Researcher: What is the starting design, and how does it sit on its target?

The target is the ribonuclease P protein component from Clostridiaceae: MKETLRLRDKKVFGRIYKKGSSLANKYLVLFFMKNDLDVNRVGFIASKKVGKSTVRNRARRLMKESFRKFEIQLEKGYDIVIIARKNIVDVSGNDVDKAMKHALKKSKLLK

The binder is a nanobody, numbered sequentially along its chain: QVQLVESGGGSVQPGESLRLSCQASGRSFDDISMAWYRQAPGKQRELVARIYDFGLAIYGDSAWGRFTISRDNTRNTVYLQMTSLNVEDTAVYYCNGAYYDDDDVGKLYDYWGRGTQVTVSS

Here is the predicted structure of the unmutated complex.
């Protein structure tokens, strides 16, 4: 049984932006909303403001790798969207881990 | 340091439209998350709209469906297009800009304009 599913549905993204909660820091913005499931779903977004496709792919990979490190500690039953800010590409995975932990903890998603 | 100057306020009748502008200076606009807040007499300041540096906009309940926030990074300006105005929209509207600290990932510096008055009356 997987702990977290991937979220790719644009209708769900829009609902989370409108009705959910958000928390931002230097490198990312975390949007989240309670779902009706017993599992979490997560989406990772890097817009054209972050850069070209190779840069955007790296930004998403950094966030995915960081998120996985905290996955076992997460509260269940949330839809989560994590959006890279422009300057995420200038830093190491260690800096992304600090930003990810900050966002998850402040959002009370981290036990 | 960032300086924010609002303009475009004034008096209008119910049902009319108004466009507010806020010009930023003193720091790269691309790094700033921009927002509009408002405060009516006797009420607390409330979020009207926010636009992140990556372009996504979110709206407060009072603004949803009637107001549109946008930004023009070439002019270092954020806009609030207001339509279908009513008397409850009467308030001072404040521009807000936010930067994040270079060393502390979660530390935020807020900058505020002086505000521009919007009055809706018949």
């Amino acid at each position: 049984m997987k702990e977290t599913l991937r979220l790719r549905d644009k209708k769900v993204f829009g609902r989370i932006y409108k009705k959910g909660s958000s928390l931002a820091n230097k490198y990312l913005v975390l949007f989240f909303m309670k779902n009706d499931l017993d599992v979490n779903r997560v989406g990772f977004i890097a817009s054209k403001k972050v850069g070209k496709s190779t840069v955007r792919n790296r930004a998403r990979r950094l966030m995915k790798e960081s998120f996985r490190k905290f996955e076992i500690q997460l509260e269940k039953g949330y839809d989560i969207v994590i959006i890279a800010r422009k300057n995420i590409v200038d830093v190491s995975g260690n800096d992304v881990d600090k930003a990810m932990k900050h966002a998850l903890k402040k959002s009370k998603l981290l036990k | 340091q960032v300086q924010l100057v609002e303009s475009g306020g004034g008096s209008v009748q119910p049902g009319e439209s108004l466009r507010l502008s806020c010009q930023a200076s003193g720091r790269s606009f691309d790094d700033i998350s921009m927002a509009w807040y408002r405060q009516a007499p006797g009420k607390q300041r409330e979020l009207v709209a926010r636009i992140y540096d990556f372009g996504l906009a979110i709206y407060g309940d009072s603004a949803w469906g009637r107001f549109t926030i946008s930004r023009d990074n070439t002019r270092n300006t954020v806009y609030l297009q207001m339509t279908s105005l009513n008397v409850e929209d009467t308030a001072v509207y404040y521009c807000n800009g936010a930067y994040y600290d270079d060393d502390d990932v979660g530390k935020l510096y807020d900058y505020w304009g002086r505000g521009t008055q919007v009055t809706v009356s018949s």

Modeller: Its CDR2 covers a strand surface of the target, with Y52, F54 and L56 together touching the target's Y17, V29, F31 and I83. The binder's D30 and D53 form salt bridges with the target's K86 and R85, respectively. CDR3 follows the target's loop around K26, making backbone hydrogen bonds, and framework W64 rests against the target's K18. These structures and every outcome that follows are computed, so however reasonable they look, none is a measurement.

Researcher: What happens with Y52K in CDR2 and Y100P in CDR3?

Modeller: The modelled interface deteriorates sharply. Y52 had hydrogen-bonded to the target's S22 and touched V29 and F31, while Y100 lay against its A24, N25, K26 and R85. This design finds no reliable placement. Lysine brings positive charge to a basic target and proline constrains the backbone, so either could be responsible.

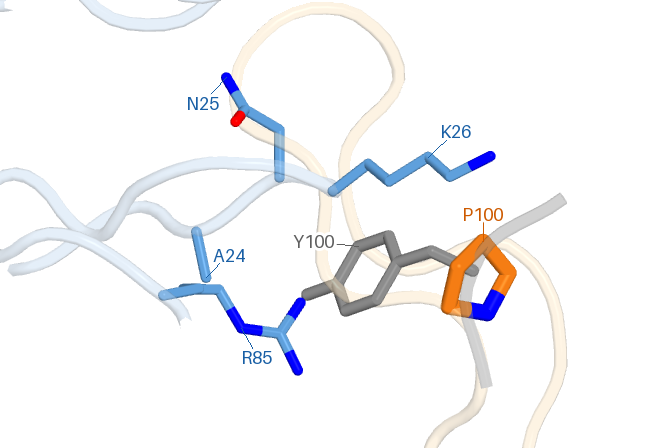
Y100P laid onto the earlier pose by target A24, N25, K26 and R85, with the old side chain gray, the new one orange and target residues blue. Only one of the repeated predictions is pictured each time, with dashes for its possible hydrogen bonds; the text follows the consensus of the predictions, so the two can differ.

Researcher: And D53E, in CDR2?

Modeller: The modelled interface improves, making this the running best. Glutamate keeps aspartate's salt bridge with the target's R85, and its extra methylene may let the charges meet more comfortably. The binder's Y52 loses its hold on the target's S22 and F31, so the contacts alone don't explain the gain.

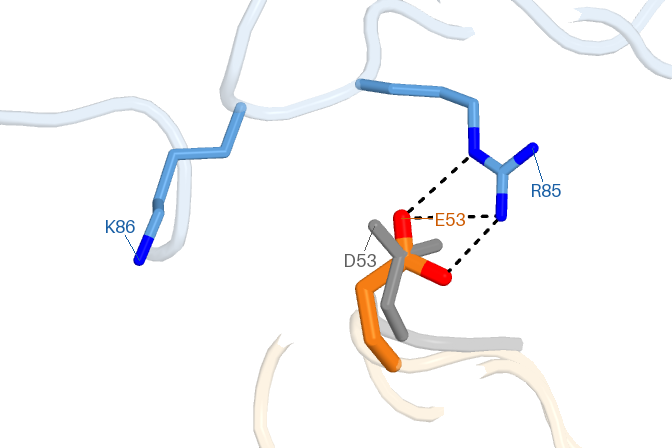
D53E with target R85 and K86.

Researcher: What about V105I with G106V, both in CDR3?

Modeller: Together they improve the modelled interface, and both join E53 in the running best. I105 keeps the backbone hydrogen bond to the target's K26 and the contacts with Y27 and A99, while trading N25 for K98. V106 settles against the target's H102, which glycine only grazed. Added nonpolar contact with that helix plausibly outweighs what is lost, including the salt bridge from binder D102 to target K26, but neither swap can take sole credit.

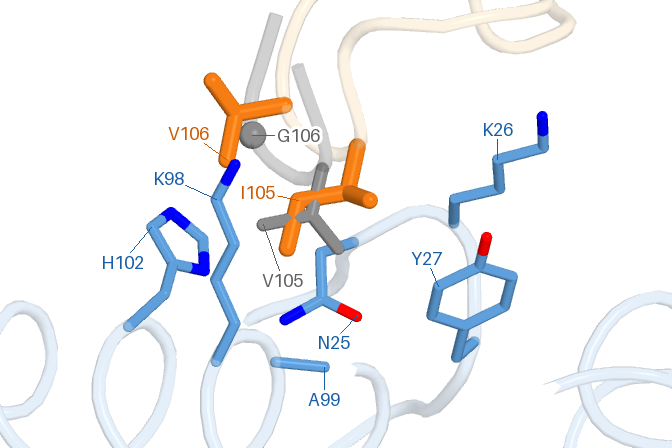
V105I and G106V with target N25, K26, Y27, K98, A99 and H102.

Researcher: How does the design with E53W and I105E fare?

Modeller: Its modelled interface deteriorates severely, with no dependable pose. Tryptophan cannot replace E53's salt bridge to the target's R85, and glutamate puts a charge where I105 nestled against the target's Y27 and A99. Both are plausible causes, and this design cannot separate them.

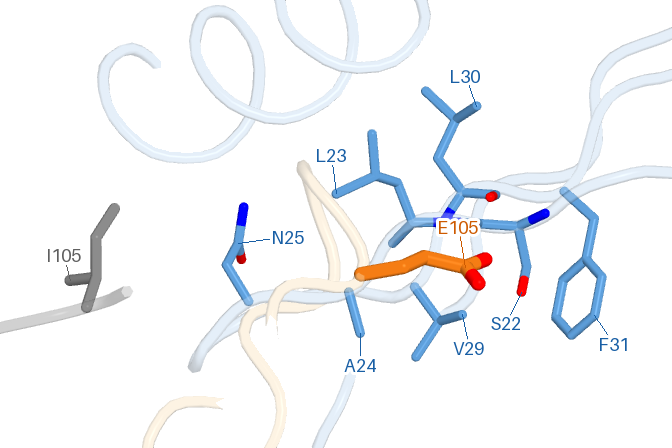
I105E laid onto the earlier pose, with target residues including A24, N25, V29 and F31.

Researcher: What does L56F do in CDR2?

Modeller: The modelled interface deteriorates by a wide margin. Leucine touched the target's Y17 and F31, whereas phenylalanine touches Y17 and I83. The binder's Y52 regains target S22 and F31, but its F54 loses contact with target K49. The larger ring may disturb the loop's seating, though the contacts hardly explain so large a drop.

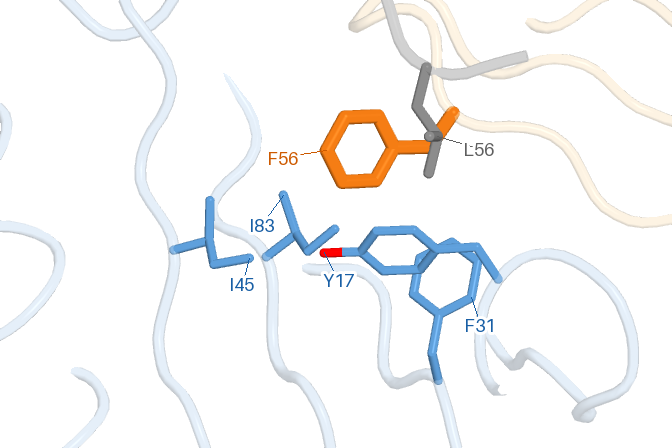
L56F with target Y17, F31, I45 and I83.

Researcher: And Y52R by itself?

Modeller: There is a steep deterioration in the modelled interface. In the running best, tyrosine lies on the target's V29, and with arginine the complex has no trustworthy arrangement. A positive charge probably suits neither that nonpolar surface nor the target's nearby R85, which would also fit the design containing Y52K.

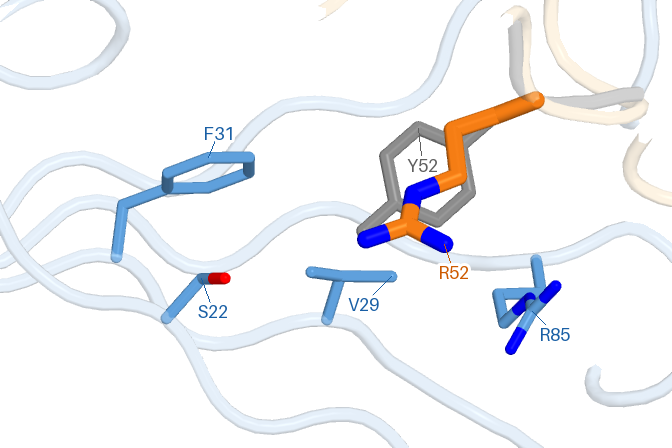
Y52R laid onto the earlier pose by target S22, V29, F31 and R85.

Researcher: What comes of F54Y, in the same loop?

Modeller: The modelled interface deteriorates greatly. F54 sat among the target's V29, K49, I83 and R85, and the tyrosine version cannot be placed with confidence. Only a hydroxyl is added, so I infer that the site has no room or no polar partner for it at the tip of the ring.

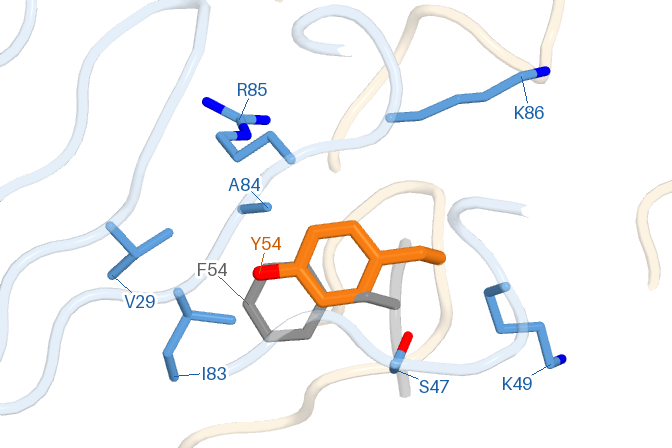
F54Y with target residues including V29, K49, I83 and R85.

Researcher: What about Y100F with I105V, in CDR3?

Modeller: The modelled interface is essentially unchanged, and the running best stands. F100 gives up tyrosine's hydrogen bond to the backbone of the target's A24, but lies against A24, N25 and K26. V105 keeps its backbone bond to the target's K26 and its contact with Y27, while losing K98 and A99. Neither the hydroxyl nor isoleucine's extra reach seems essential, although the effects could offset each other.

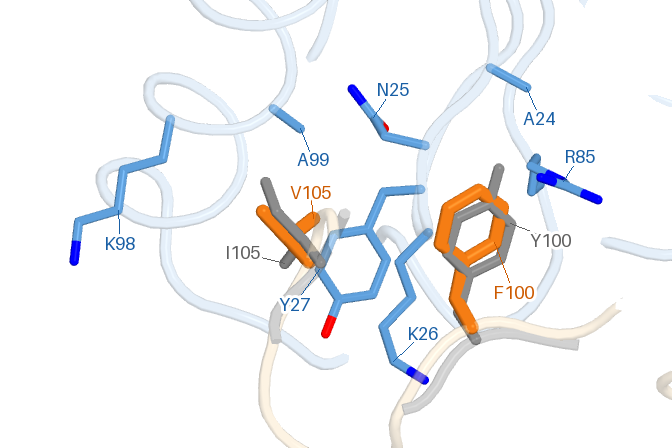
Y100F and I105V with target residues including A24, K26, Y27, K98 and A99.

Researcher: How does S33I in CDR1 turn out?

Modeller: It improves the modelled interface and is carried into the running best. Serine only brushed the target's R85, while isoleucine presses against it. Arginine offers a hydrocarbon stem as well as a charged tip, which may explain the fit. The binder's E53 also comes to lie along R85, and its D30 gains a salt bridge with the target's K49 and a contact with K86.

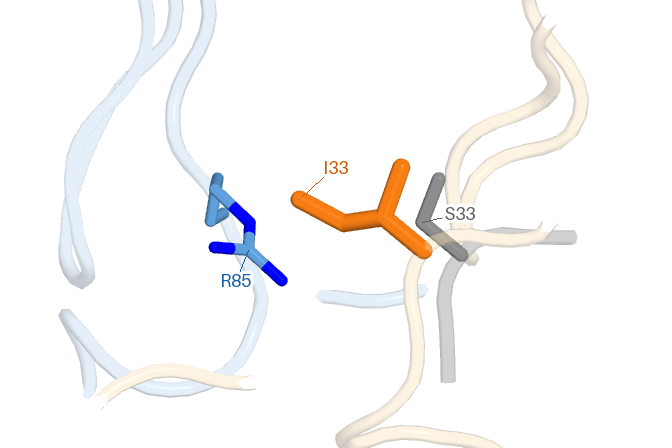
S33I with target R85.

Researcher: And D30N, also in CDR1?

Modeller: Here the modelled interface deteriorates. Aspartate paired with the target's K49 and touched K86, but asparagine makes no lasting contact. The two are nearly the same size, so the negative charge is probably what matters beside these lysines.

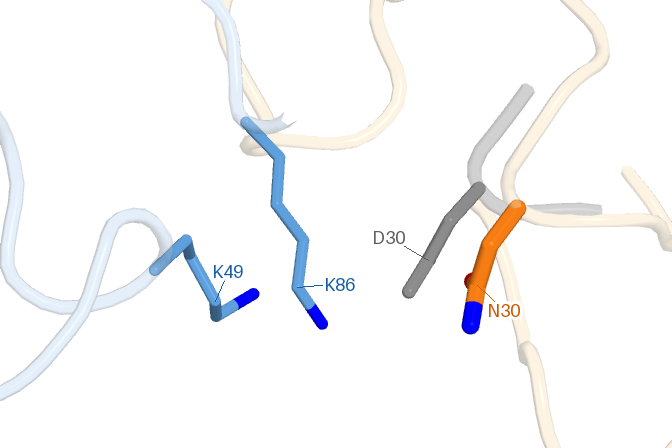
D30N with target K49 and K86.

Researcher: What does G55D do in CDR2?

Modeller: It leaves the modelled interface about where it was. Neither glycine nor aspartate engages the target consistently, and the binder's F54 loses its contact with target K49. An acid without a partner seems to add little, even against a basic protein.

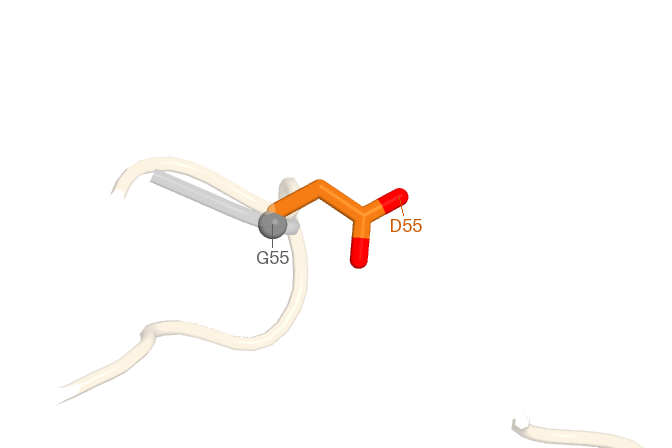
G55D, with no target residue close enough to draw.

Researcher: And L108P, in CDR3?

Modeller: The modelled interface holds level. Neither residue keeps in touch with the target. Elsewhere, the binder's Y100 and D102 gain interactions with target K26, while its D30 and E53 lose some around target R85 and K86. Those shifts may balance out.

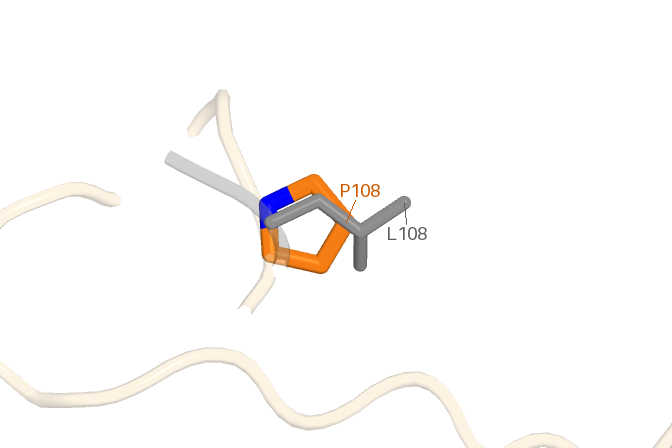
L108P, with no target residue near enough to show.

Researcher: What if G55D comes with A57E, also in CDR2?

Modeller: The modelled interface shows no real change. Neither position had a stable contact before. D55 now forms a salt bridge with the target's K49, while E57 finds no partner. The new bridge brings no evident benefit, perhaps because the binder's D30 already pairs with that lysine.

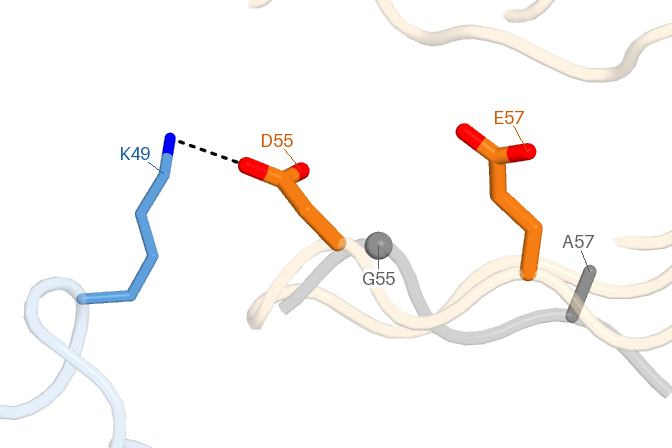
G55D and A57E with target K49.

Researcher: And G55D together with L108P?

Modeller: The modelled interface stays much the same, so the running best keeps G55 and L108. Neither position holds on to the target, before or after. The binder's Y52 regains target F31, its D30 leaves target K86, and its D102 exchanges a backbone hydrogen bond for a salt bridge at target K26. These look like roughly even trades.

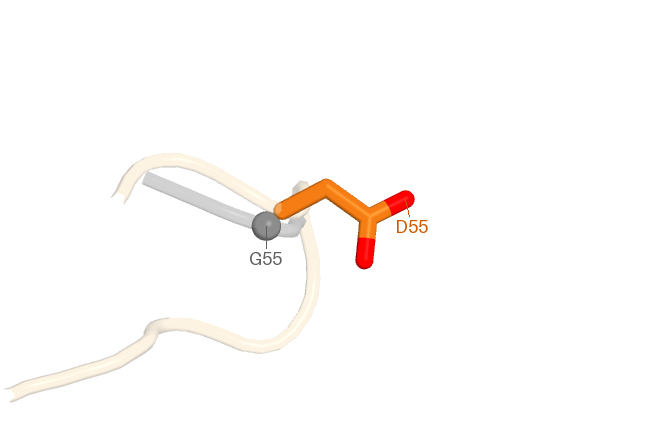
G55D, with no target residue within drawing range.

Researcher: What happens with F54T in CDR2?

Modeller: The modelled interface is about as good as before. Threonine keeps phenylalanine's contact with the target's K49 but loses V29 and I83. The binder's L56 takes over that patch, leaving target Y17, and its Y52 reaches target R85, while D30 loses its lysine contacts. The ring thus seems dispensable when a neighbour can cover the surface. A smaller residue may leave room for that adjustment where tyrosine does not.

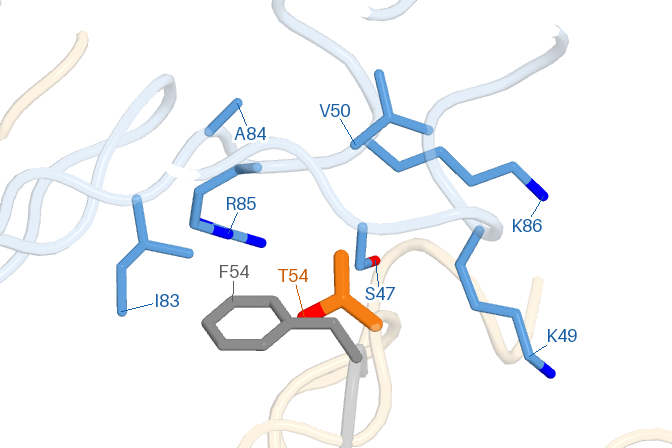
F54T with target residues including S47, K49, I83 and R85.

Researcher: How about D30Y in CDR1 with I58Y in CDR2?

Modeller: The modelled interface deteriorates heavily. Y30 loses aspartate's hold on the target's K49 and K86. Isoleucine at 58 rested on the target's F31, whereas tyrosine only skims Y17, G20 and F31. Losing the acid probably contributes, as D30N suggests, but the share due to I58Y is unknown.

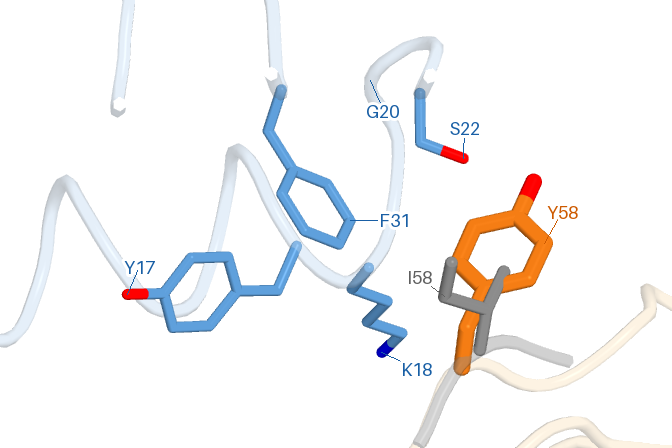
I58Y with target Y17, K18, G20, S22 and F31.

Researcher: And Y52Q, in CDR2?

Modeller: This swap makes the modelled interface deteriorate. Glutamine hydrogen-bonds to the target's R85 but gives up tyrosine's contacts with A24 and V29. The binder's I33 also loses target R85, and its D30 loses target K49 and K86. With arginine faring poorly too, the ring probably supplies nonpolar cover that these polar chains cannot.

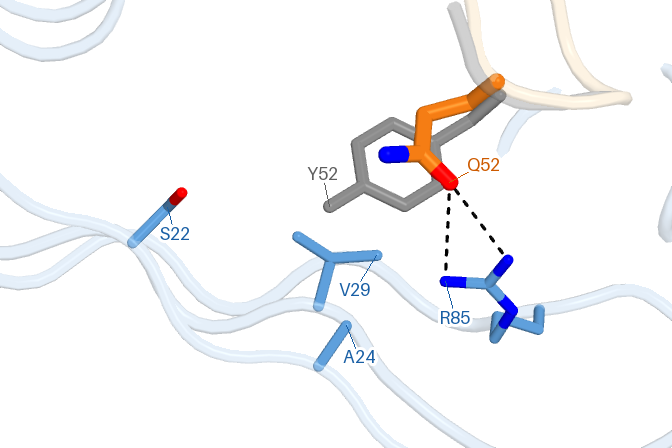
Y52Q with target S22, A24, V29 and R85.

Researcher: Which design comes out best overall?

Modeller: The one carrying S33I, D53E, V105I and G106V. Its modelled interface improves greatly on the start, and its pose is predicted with confidence.

Its sequence is: QVQLVESGGGSVQPGESLRLSCQASGRSFDDIIMAWYRQAPGKQRELVARIYEFGLAIYGDSAWGRFTISRDNTRNTVYLQMTSLNVEDTAVYYCNGAYYDDDDIVKLYDYWGRGTQVTVSS

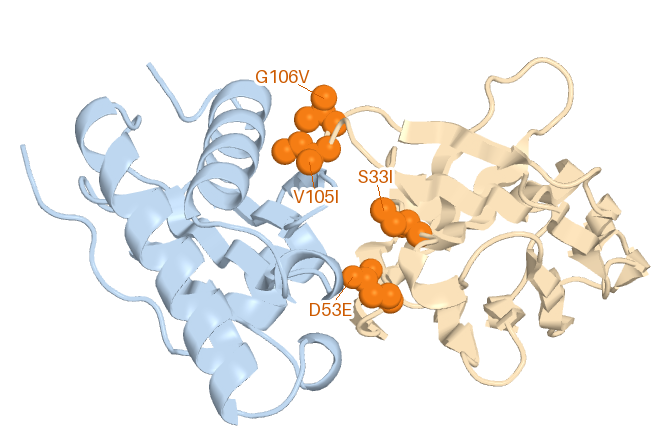
The whole final complex, target pale blue and binder pale orange, with side chains that differ from the start as orange spheres.

Researcher: So what does this target want from a binder?

Modeller: The predictions favor acids placed against particular basic residues: D30 by the target's K49 and K86, and glutamate at 53 by its R85, with the nonpolar I33 alongside that arginine. Extra acids at binder positions 55 and 57 bring no clear gain.

On the target's strand surface around V29, F31 and I83, they favor closely fitted, largely nonpolar side chains: the binder's Y52, F54, L56 and I58, with threonine tolerated at 54. In CDR3, the favored designs keep backbone hydrogen bonds to the target's K26, an aromatic ring at 100, and branched nonpolar residues at 105 and 106, beside the target's Y27 and H102.

They argue against removing the charge at binder position 30, putting arginine or glutamine at 52, and enlarging 54 to tyrosine or 56 to phenylalanine. Y52K, Y100P, E53W, I105E, D30Y and I58Y also call for caution, though each appears only within a poorly performing pair.